# Side-chain chemistry of a minibinder against a bacterial protein-tyrosine-phosphatase

The site on this bacterial protein-tyrosine-phosphatase posed a problem of fit. Its helices and loops were rich in alanine, leucine and proline, whose side chains cannot form hydrogen bonds, with a few charged and polar residues among them. A binder had to cover this uneven, largely apolar surface while compensating for the water it displaced from polar groups.

Target sequence: MSELLEQLAQRQAPLERILMVCLGNICRSPSAEGVLRAALTRHGLDQVITVDSCGTSDWHVGGQPDSRAIAHAAKRGHDISTLRARQLCEQDFHDFDLILVMDDANLADTRALAARSNSGDQALIGRLLDLLPIPLPALAAGSREVPDPYTGGPDAFERVLDLIDVACEALIAALPAATTARARS

Starting design, a helical minibinder of 63 residues: MTKEELFEKYKDEAEDPEELRREIDEVFEVFSKLNERRGRVFGELPAEVAFLNAFLRLWLATQ

Modelled complex:
Amino acid sequence: MSELLEQLAQRQAPLERILMVCLGNICRSPSAEGVLRAALTRHGLDQVITVDSCGTSDWHVGGQPDSRAIAHAAKRGHDISTLRARQLCEQDFHDFDLILVMDDANLADTRALAARSNSGDQALIGRLLDLLPIPLPALAAGSREVPDPYTGGPDAFERVLDLIDVACEALIAALPAATTARARS
Amino acid sequence: MTKEELFEKYKDEAEDPEELRREIDEVFEVFSKLNERRGRVFGELPAEVAFLNAFLRLWLATQ
């Protein structure tokens, strides 16, 4: 079981504010935001948990998601076209309970910023695929990274969405009892 | 949903049914640890069932 899953298992407080992080905030993290928002609605959690996304870089700040990411998400019923890229900032470690990054580079950058913010020890930080109970066999060496589809073709964007879908279901299945009890009341 | 129901649902799609059974056992072991901390039995939440189906479909597609 990953360290992130153990931290979720030990968490007593509700989990209410989730941030998705990738490099540019135009492909992976806006797709993950849209997918998780839809999954929360399906499970009756959309009034309990809020979702946002951002990037570790400022290269695309103010821009819409990549047109391919928009198109692939739309085929699955997710409209991410209104989202705008923003950069991860120190305030995010105050505003969010759980910060989910796509790859190891994102993780290193996020943890470096958390260390400078004096508040980074409040948010749980981990890779999105750390939420899987066991690794997927096709991911090399038990990788827990969502690959960057930016230089890939349509199959790269579909793979990203498949990985995000299953990880979002894993997240909801791993939520603290306090979070799911609030939804039932 | 039980381990056996899940195995029976997917066994004909698996290249190696014994490996499928081992992976189902590992998933249930992880969820057993999570649910001990929560004071509940695995499968009580619809999300656990939804995850199991989504995960095994992706696992089979990537074996």

All structures and effects on binding described here were computed, and experiments would be needed to confirm them.

In the starting design, binder helix 2 ran from target P133 and I134 toward target M1, L5 and A9. Binder helix 3 lay along the target helix bearing V166, A170 and A173 and reached the loop at L136 to A138. Each variant was built on, and compared with, the best design up to that point, called the reference. Mutations always refer to the binder.

## L34V

Binder L34, in helix 2, rested against target M1, L5 and A9. With valine in its place the design ranked far higher and became the reference. V34 touched only target A9, while binder F31 gained target L5 and binder F51 exchanged target V166 for A173. The neighbouring packing may have settled differently in this background, but these shifts did not explain so large a gain.

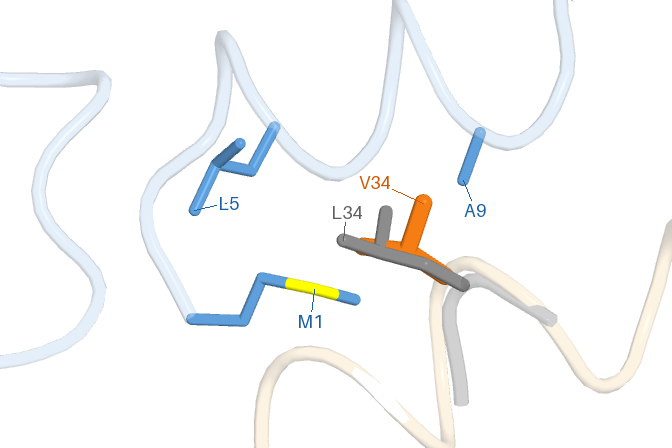
L34V beside target M1, L5 and A9, with the old side chain in gray, the new one in orange and target residues in blue. The close-ups each come from a single predicted structure, whose polar contacts are dashed; the text follows the consensus of the predictions, so the two can differ.

## F51L

Leucine replaced binder F51, whose ring projected from helix 3 onto target P133, E169, A170 and A173. The mutation was predicted to be neutral and was not kept. L51 held the helical contacts but lost target P133, which binder F55 picked up, and binder L58 reached target L163. An aliphatic side chain seemed adequate here, perhaps because its neighbours compensated.

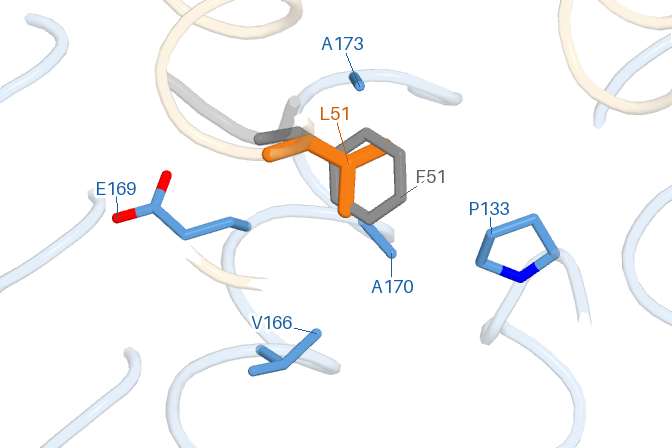
F51L among target P133, V166, E169, A170 and A173.

## E23V+R38Q

Both mutations lay in helix 2, where binder E23 touched target I134 and binder R38 hydrogen-bonded to the backbone of target L8, A174 and L175. Predicted affinity was higher, and the pair was carried forward.

V23 still touched target I134. Q38 bonded to the backbone of target L8, A9, R11 and A177 and lay against P176, while binder R40 took up the bond to target L175. Glutamine can both donate and accept hydrogen bonds, which may suit the exposed backbone where two target segments meet. Valine is also a natural partner for isoleucine, and the gain could not be assigned to either mutation alone.

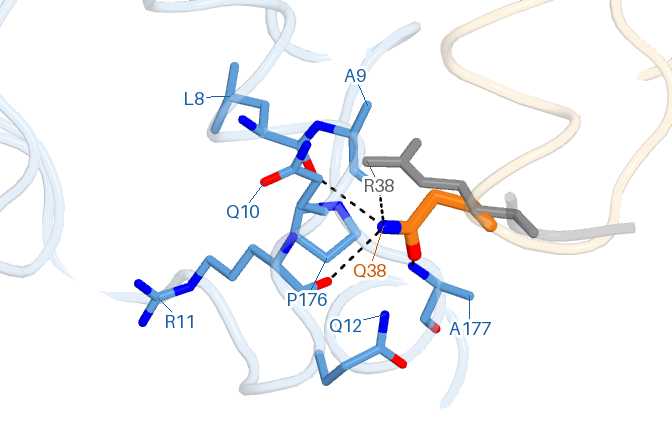
R38Q between target residues L8 to Q12 and target P176 and A177.

## F51W

Binder F51, still seated on target P133, E169, A170 and A173, was enlarged to tryptophan. The modelled interface deteriorated, so the reference kept phenylalanine. W51 gained packing and a backbone hydrogen bond at target V166, but it and binder F31 and E48 all lost contact with target A173. The larger ring probably disturbed the surrounding fit by more than its new bond repaid.

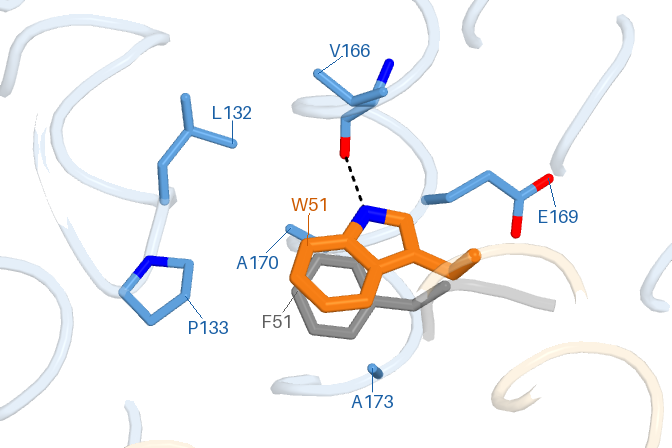
F51W with target L132, P133, V166, E169, A170 and A173.

## R40V

Binder R40, in the loop after helix 2, bonded to the backbone of target L175. Changing it to valine left predicted affinity about the same, and the reference stood. V40 made no lasting contact with the target. Nearby, binder R37 traded a salt bridge with target E6 for a backbone bond to Q10, and binder K33 reached target M1. The loop's hydrogen bond appeared to be replaceable.

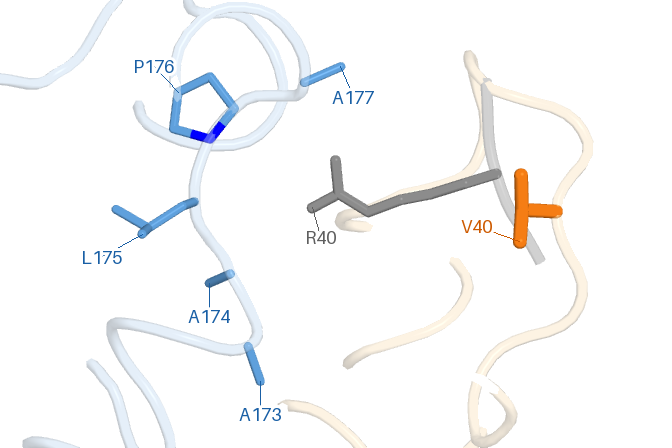
R40V near the target stretch from A173 to A177.

## Q63R

The binder's last residue, Q63, only grazed target P137. An arginine variant ranked level with the reference and was set aside. R63 settled more fully against that proline, but a contact made by a presumably mobile chain end may be worth little.

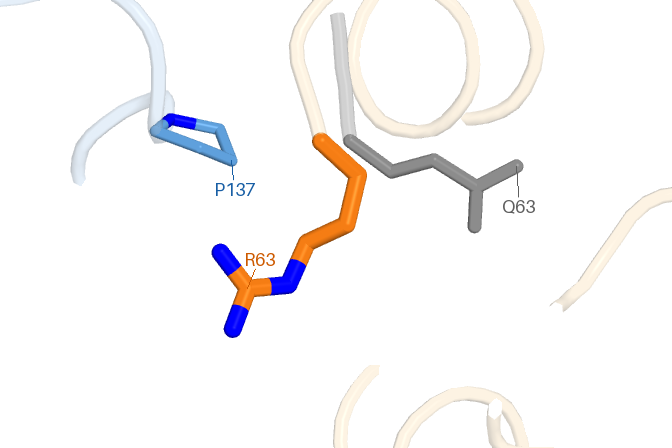
Q63R next to target P137.

## T62I

At the end of helix 3, binder T62 lay against target A138. Isoleucine at this position was predicted to bind about equally well, and threonine stayed. I62 kept target A138 and added L136, which suggested that extra apolar surface at this edge brought little return.

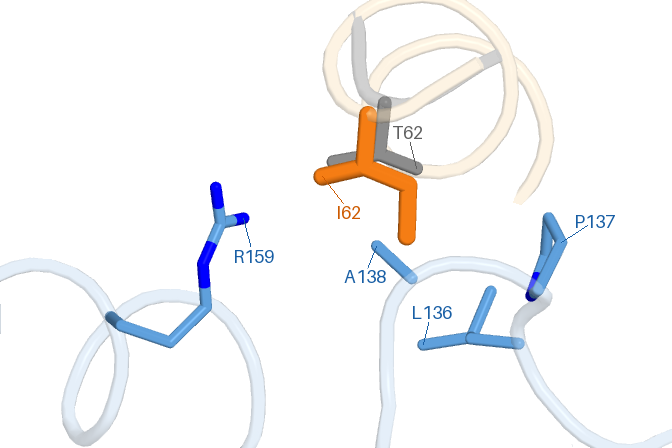
T62I with target L136, P137, A138 and R159.

## Q38L+A47G

Binder Q38 bonded to the backbone of target L8, A9, R11 and A177, and binder A47, early in helix 3, touched target H43. Replacing them with leucine and glycine was predicted to be strongly deleterious, and neither was retained.

L38 merely rested on target A177, G47 made only glancing contacts, and binder R40 lost its bond to target L175. A leucine side chain cannot replace an amide's hydrogen bonds, and glycine tends to destabilize helices. Either or both could have contributed.

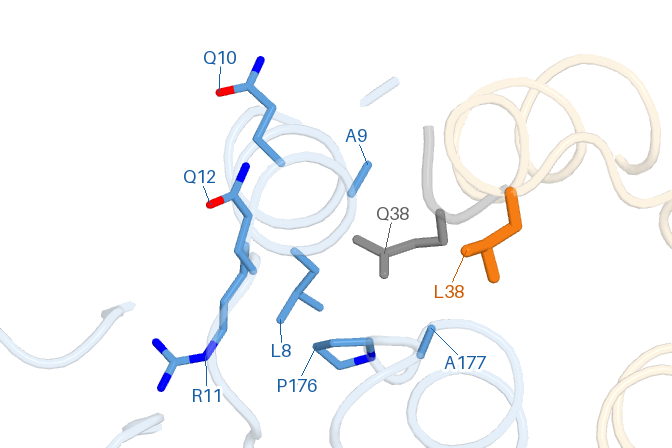
Q38L with target L8 to Q12, P176 and A177.

## V34L

Binder V34, which now touched target M1, A9 and A174, was returned to leucine. The variant ranked about the same, so valine remained. L34 kept target A9 and A174, while binder F31 lost target L5 and A170. The large earlier advantage of valine therefore seemed to depend on context, since it did not recur with E23V+R38Q present.

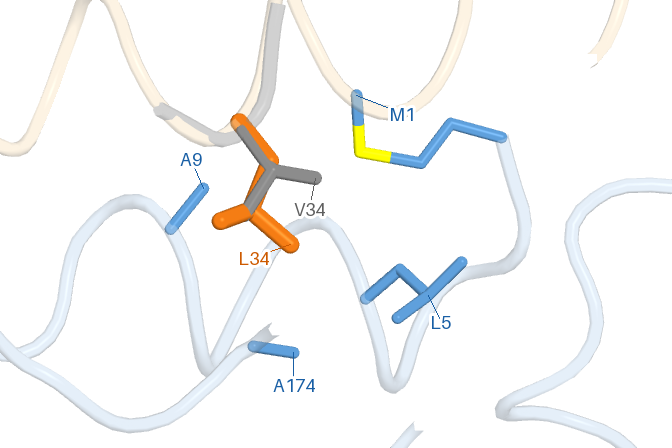
V34L among target M1, L5, A9 and A174.

## T62S

Serine removed a methyl group from binder T62, the neighbour of target A138. Predicted affinity was essentially unchanged, and the mutation was not adopted. S62 touched both target P137 and A138. Taken with the isoleucine variant, this pointed to a position tolerant of changes in size and polarity.

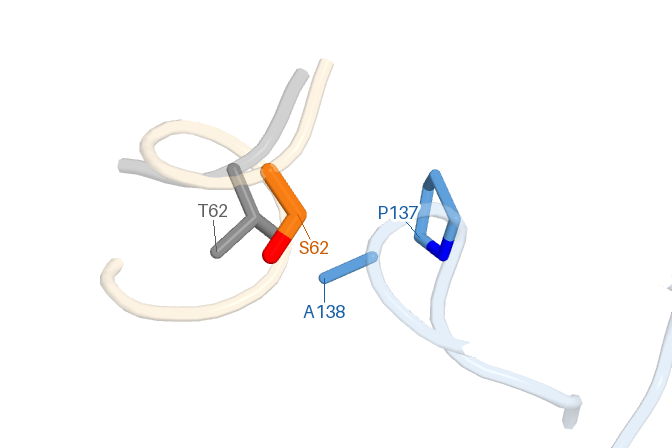
T62S beside target P137 and A138.

## F31M+N35F

In helix 2, binder F31 spanned target L5, P133, A170 and A173, while binder N35 only brushed A173. The combination of methionine at 31 and phenylalanine at 35 was predicted to be neutral and was not carried forward. M31 retained just target P133, and F35 covered target A173. The new ring may have made up for the one removed a turn away, although neither mutation was examined alone.

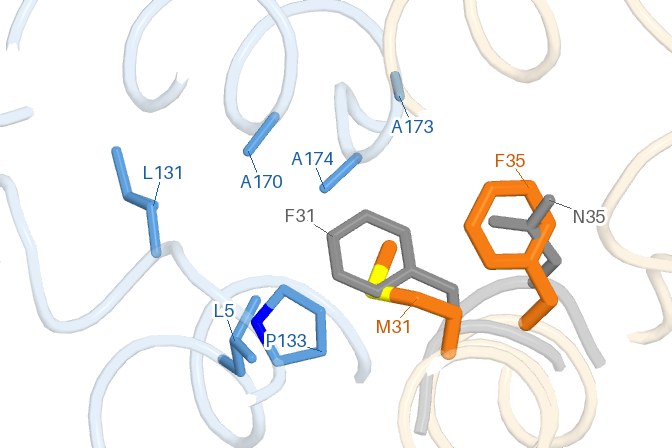
F31M+N35F with target L5, L131, P133, A170, A173 and A174.

## P46A

Binder P46, near the start of helix 3 and scarcely in contact with target H43, was changed to alanine. The modelled interface neither improved nor deteriorated appreciably, and proline was kept. A46 was similarly marginal to the site, which probably explained the tolerance despite some reshuffled contacts along binder helix 2.

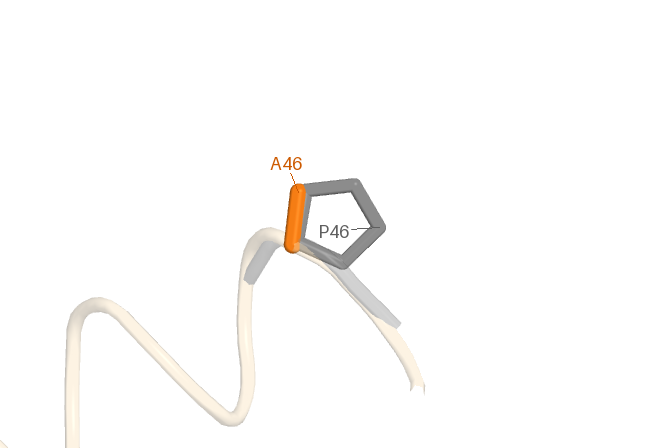
P46A, with no target residue near enough to be drawn.

## R37N

Binder R37, in helix 2, formed a salt bridge with target E6 and leaned on A9. With asparagine there, the design ranked alongside the reference and did not replace it. N37 hydrogen-bonded to target Q10 instead, while binder K33 and V34 gained target M1 and L5, respectively. Surface salt bridges compete with water, so this one may have been easy to trade.

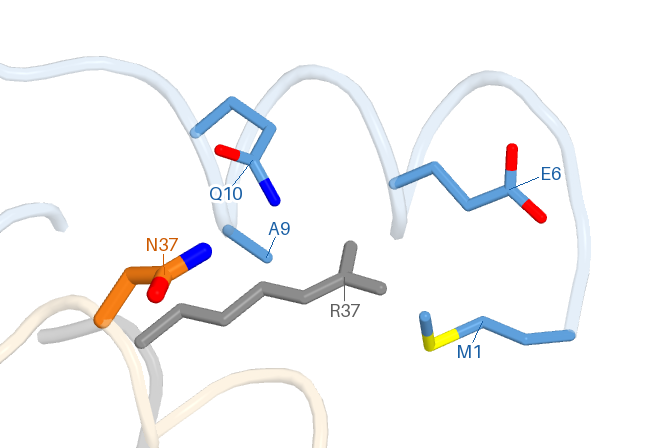
R37N facing target M1, E6, A9 and Q10.

## V27I+F51Q

Isoleucine replaced binder V27, which touched target P133 from helix 2, and glutamine replaced binder F51, which covered target P133, E169, A170 and A173. The variant was predicted to bind far worse and was dropped.

I27 kept its contact, whereas Q51 lost target P133 and binder E48 lost target A173. Leucine at 51 had given up the same proline without penalty, so a likelier cost was placing a polar amide in apolar surroundings. A contribution from V27I could not be excluded.

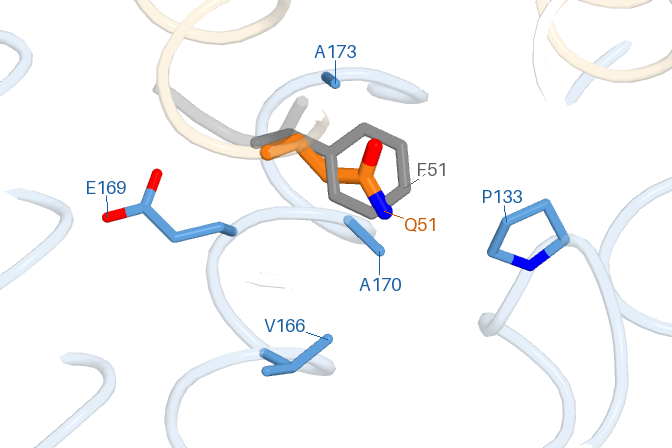
F51Q among target P133, V166, E169, A170 and A173.

## E48D

Binder E48, in helix 3, lay against target A173, and aspartate shortened it while preserving the charge. The mutation was predicted to be beneficial and entered the reference. D48 hardly reached target A173, whose backbone now hydrogen-bonded to binder N35. Binder V34 gained target L5, although the salt bridge to target E6 and the contact with H43 were lost. The shorter acid may have let helix 2 seat better. The N35 bond alone was no guarantee, as it had also appeared with F51W.

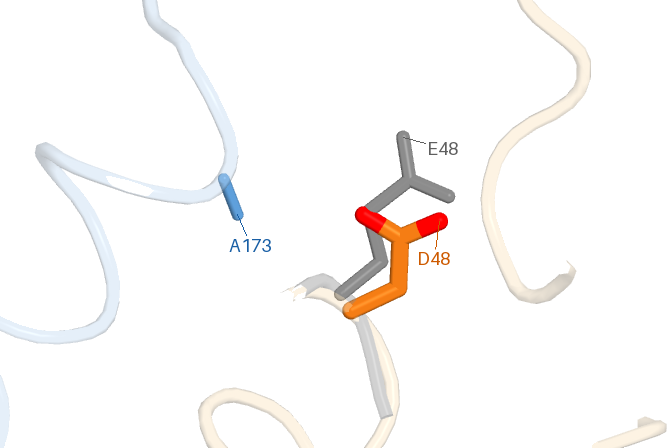
E48D next to target A173.

## Q38M

Methionine was substituted for binder Q38, which still linked the backbone of target L8, A9, R11 and A177 and touched P176. Predicted affinity was lower, and glutamine stayed. M38 only lay against target A177, and binder R40 lost its bond to target L175. This single mutation echoed the contacts seen with leucine, supporting the inference that the position depended on hydrogen bonding more than on bulk.

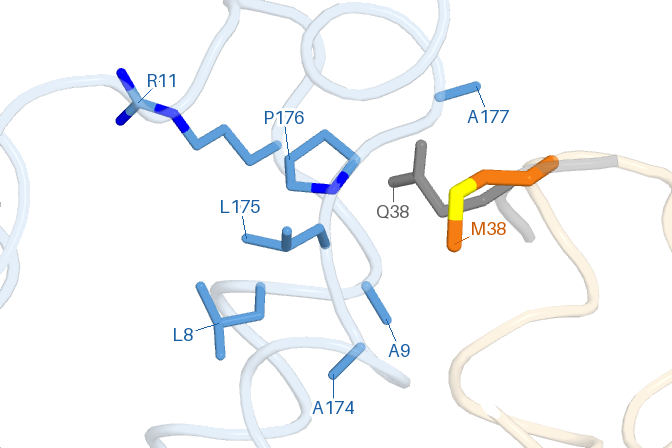
Q38M with target L8, A9, R11 and A174 to A177.

## R37K

Binder R37, by now touching only target A9, was exchanged for lysine. The variant was predicted to bind much like the reference, which was retained. K37 preserved both the charge and the contact, probably because either aliphatic stem could cover the alanine.

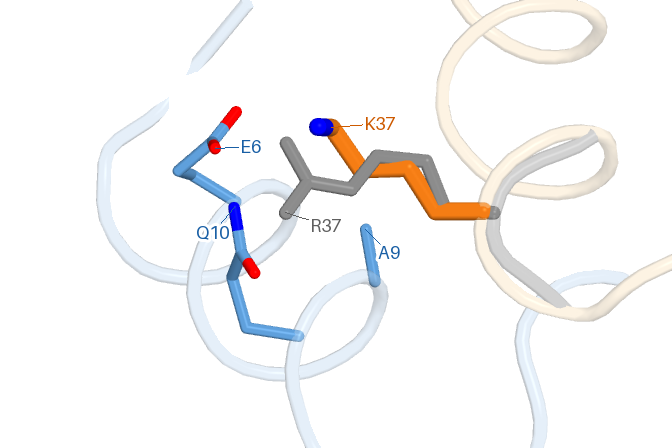
R37K beside target E6, A9 and Q10.

## Final design: E23V+L34V+R38Q+E48D

The best design overall carried these four mutations. It ranked far higher than the starting design, and its interface was predicted with confidence.

Final sequence: MTKEELFEKYKDEAEDPEELRRVIDEVFEVFSKVNERQGRVFGELPADVAFLNAFLRLWLATQ

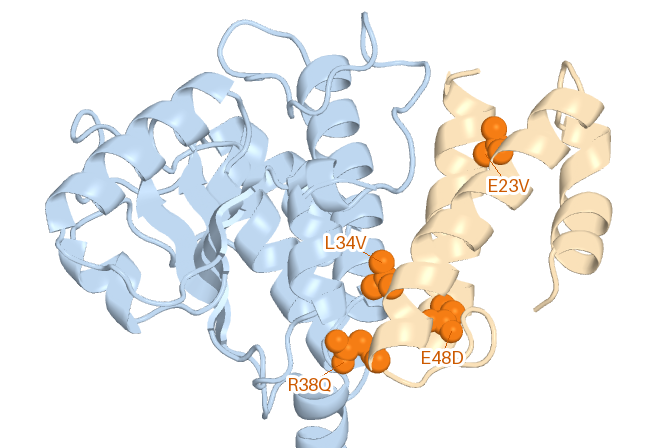
The final complex, with the target in pale blue, the binder in pale orange and side chains that differ from the start as orange spheres.

## What the predictions favored

The models favored a continuous apolar face. Binder V23, V27 and V30 lined target P133 and I134, while binder F31 and F51 joined P133 to the target helix at A170 and A173. Binder F55, L58 and W59 surrounded target L136, though they were never varied. Position 51 accepted phenylalanine or leucine. Valine was the safer choice at 34, ranking far above leucine in one background and level with it in another.

The favored polar contacts were to the target's backbone, chiefly from glutamine at binder position 38. At 48, aspartate was preferred to glutamate. Binder positions 37, 40, 46, 62 and 63 tolerated the substitutions tried, and added contacts at the binder's C-terminus brought no predicted gain.

The predictions argued against an apolar side chain at 38 and against tryptophan at 51. Glutamine at 51 and glycine at 47 also looked best avoided, although each was seen only alongside a second mutation.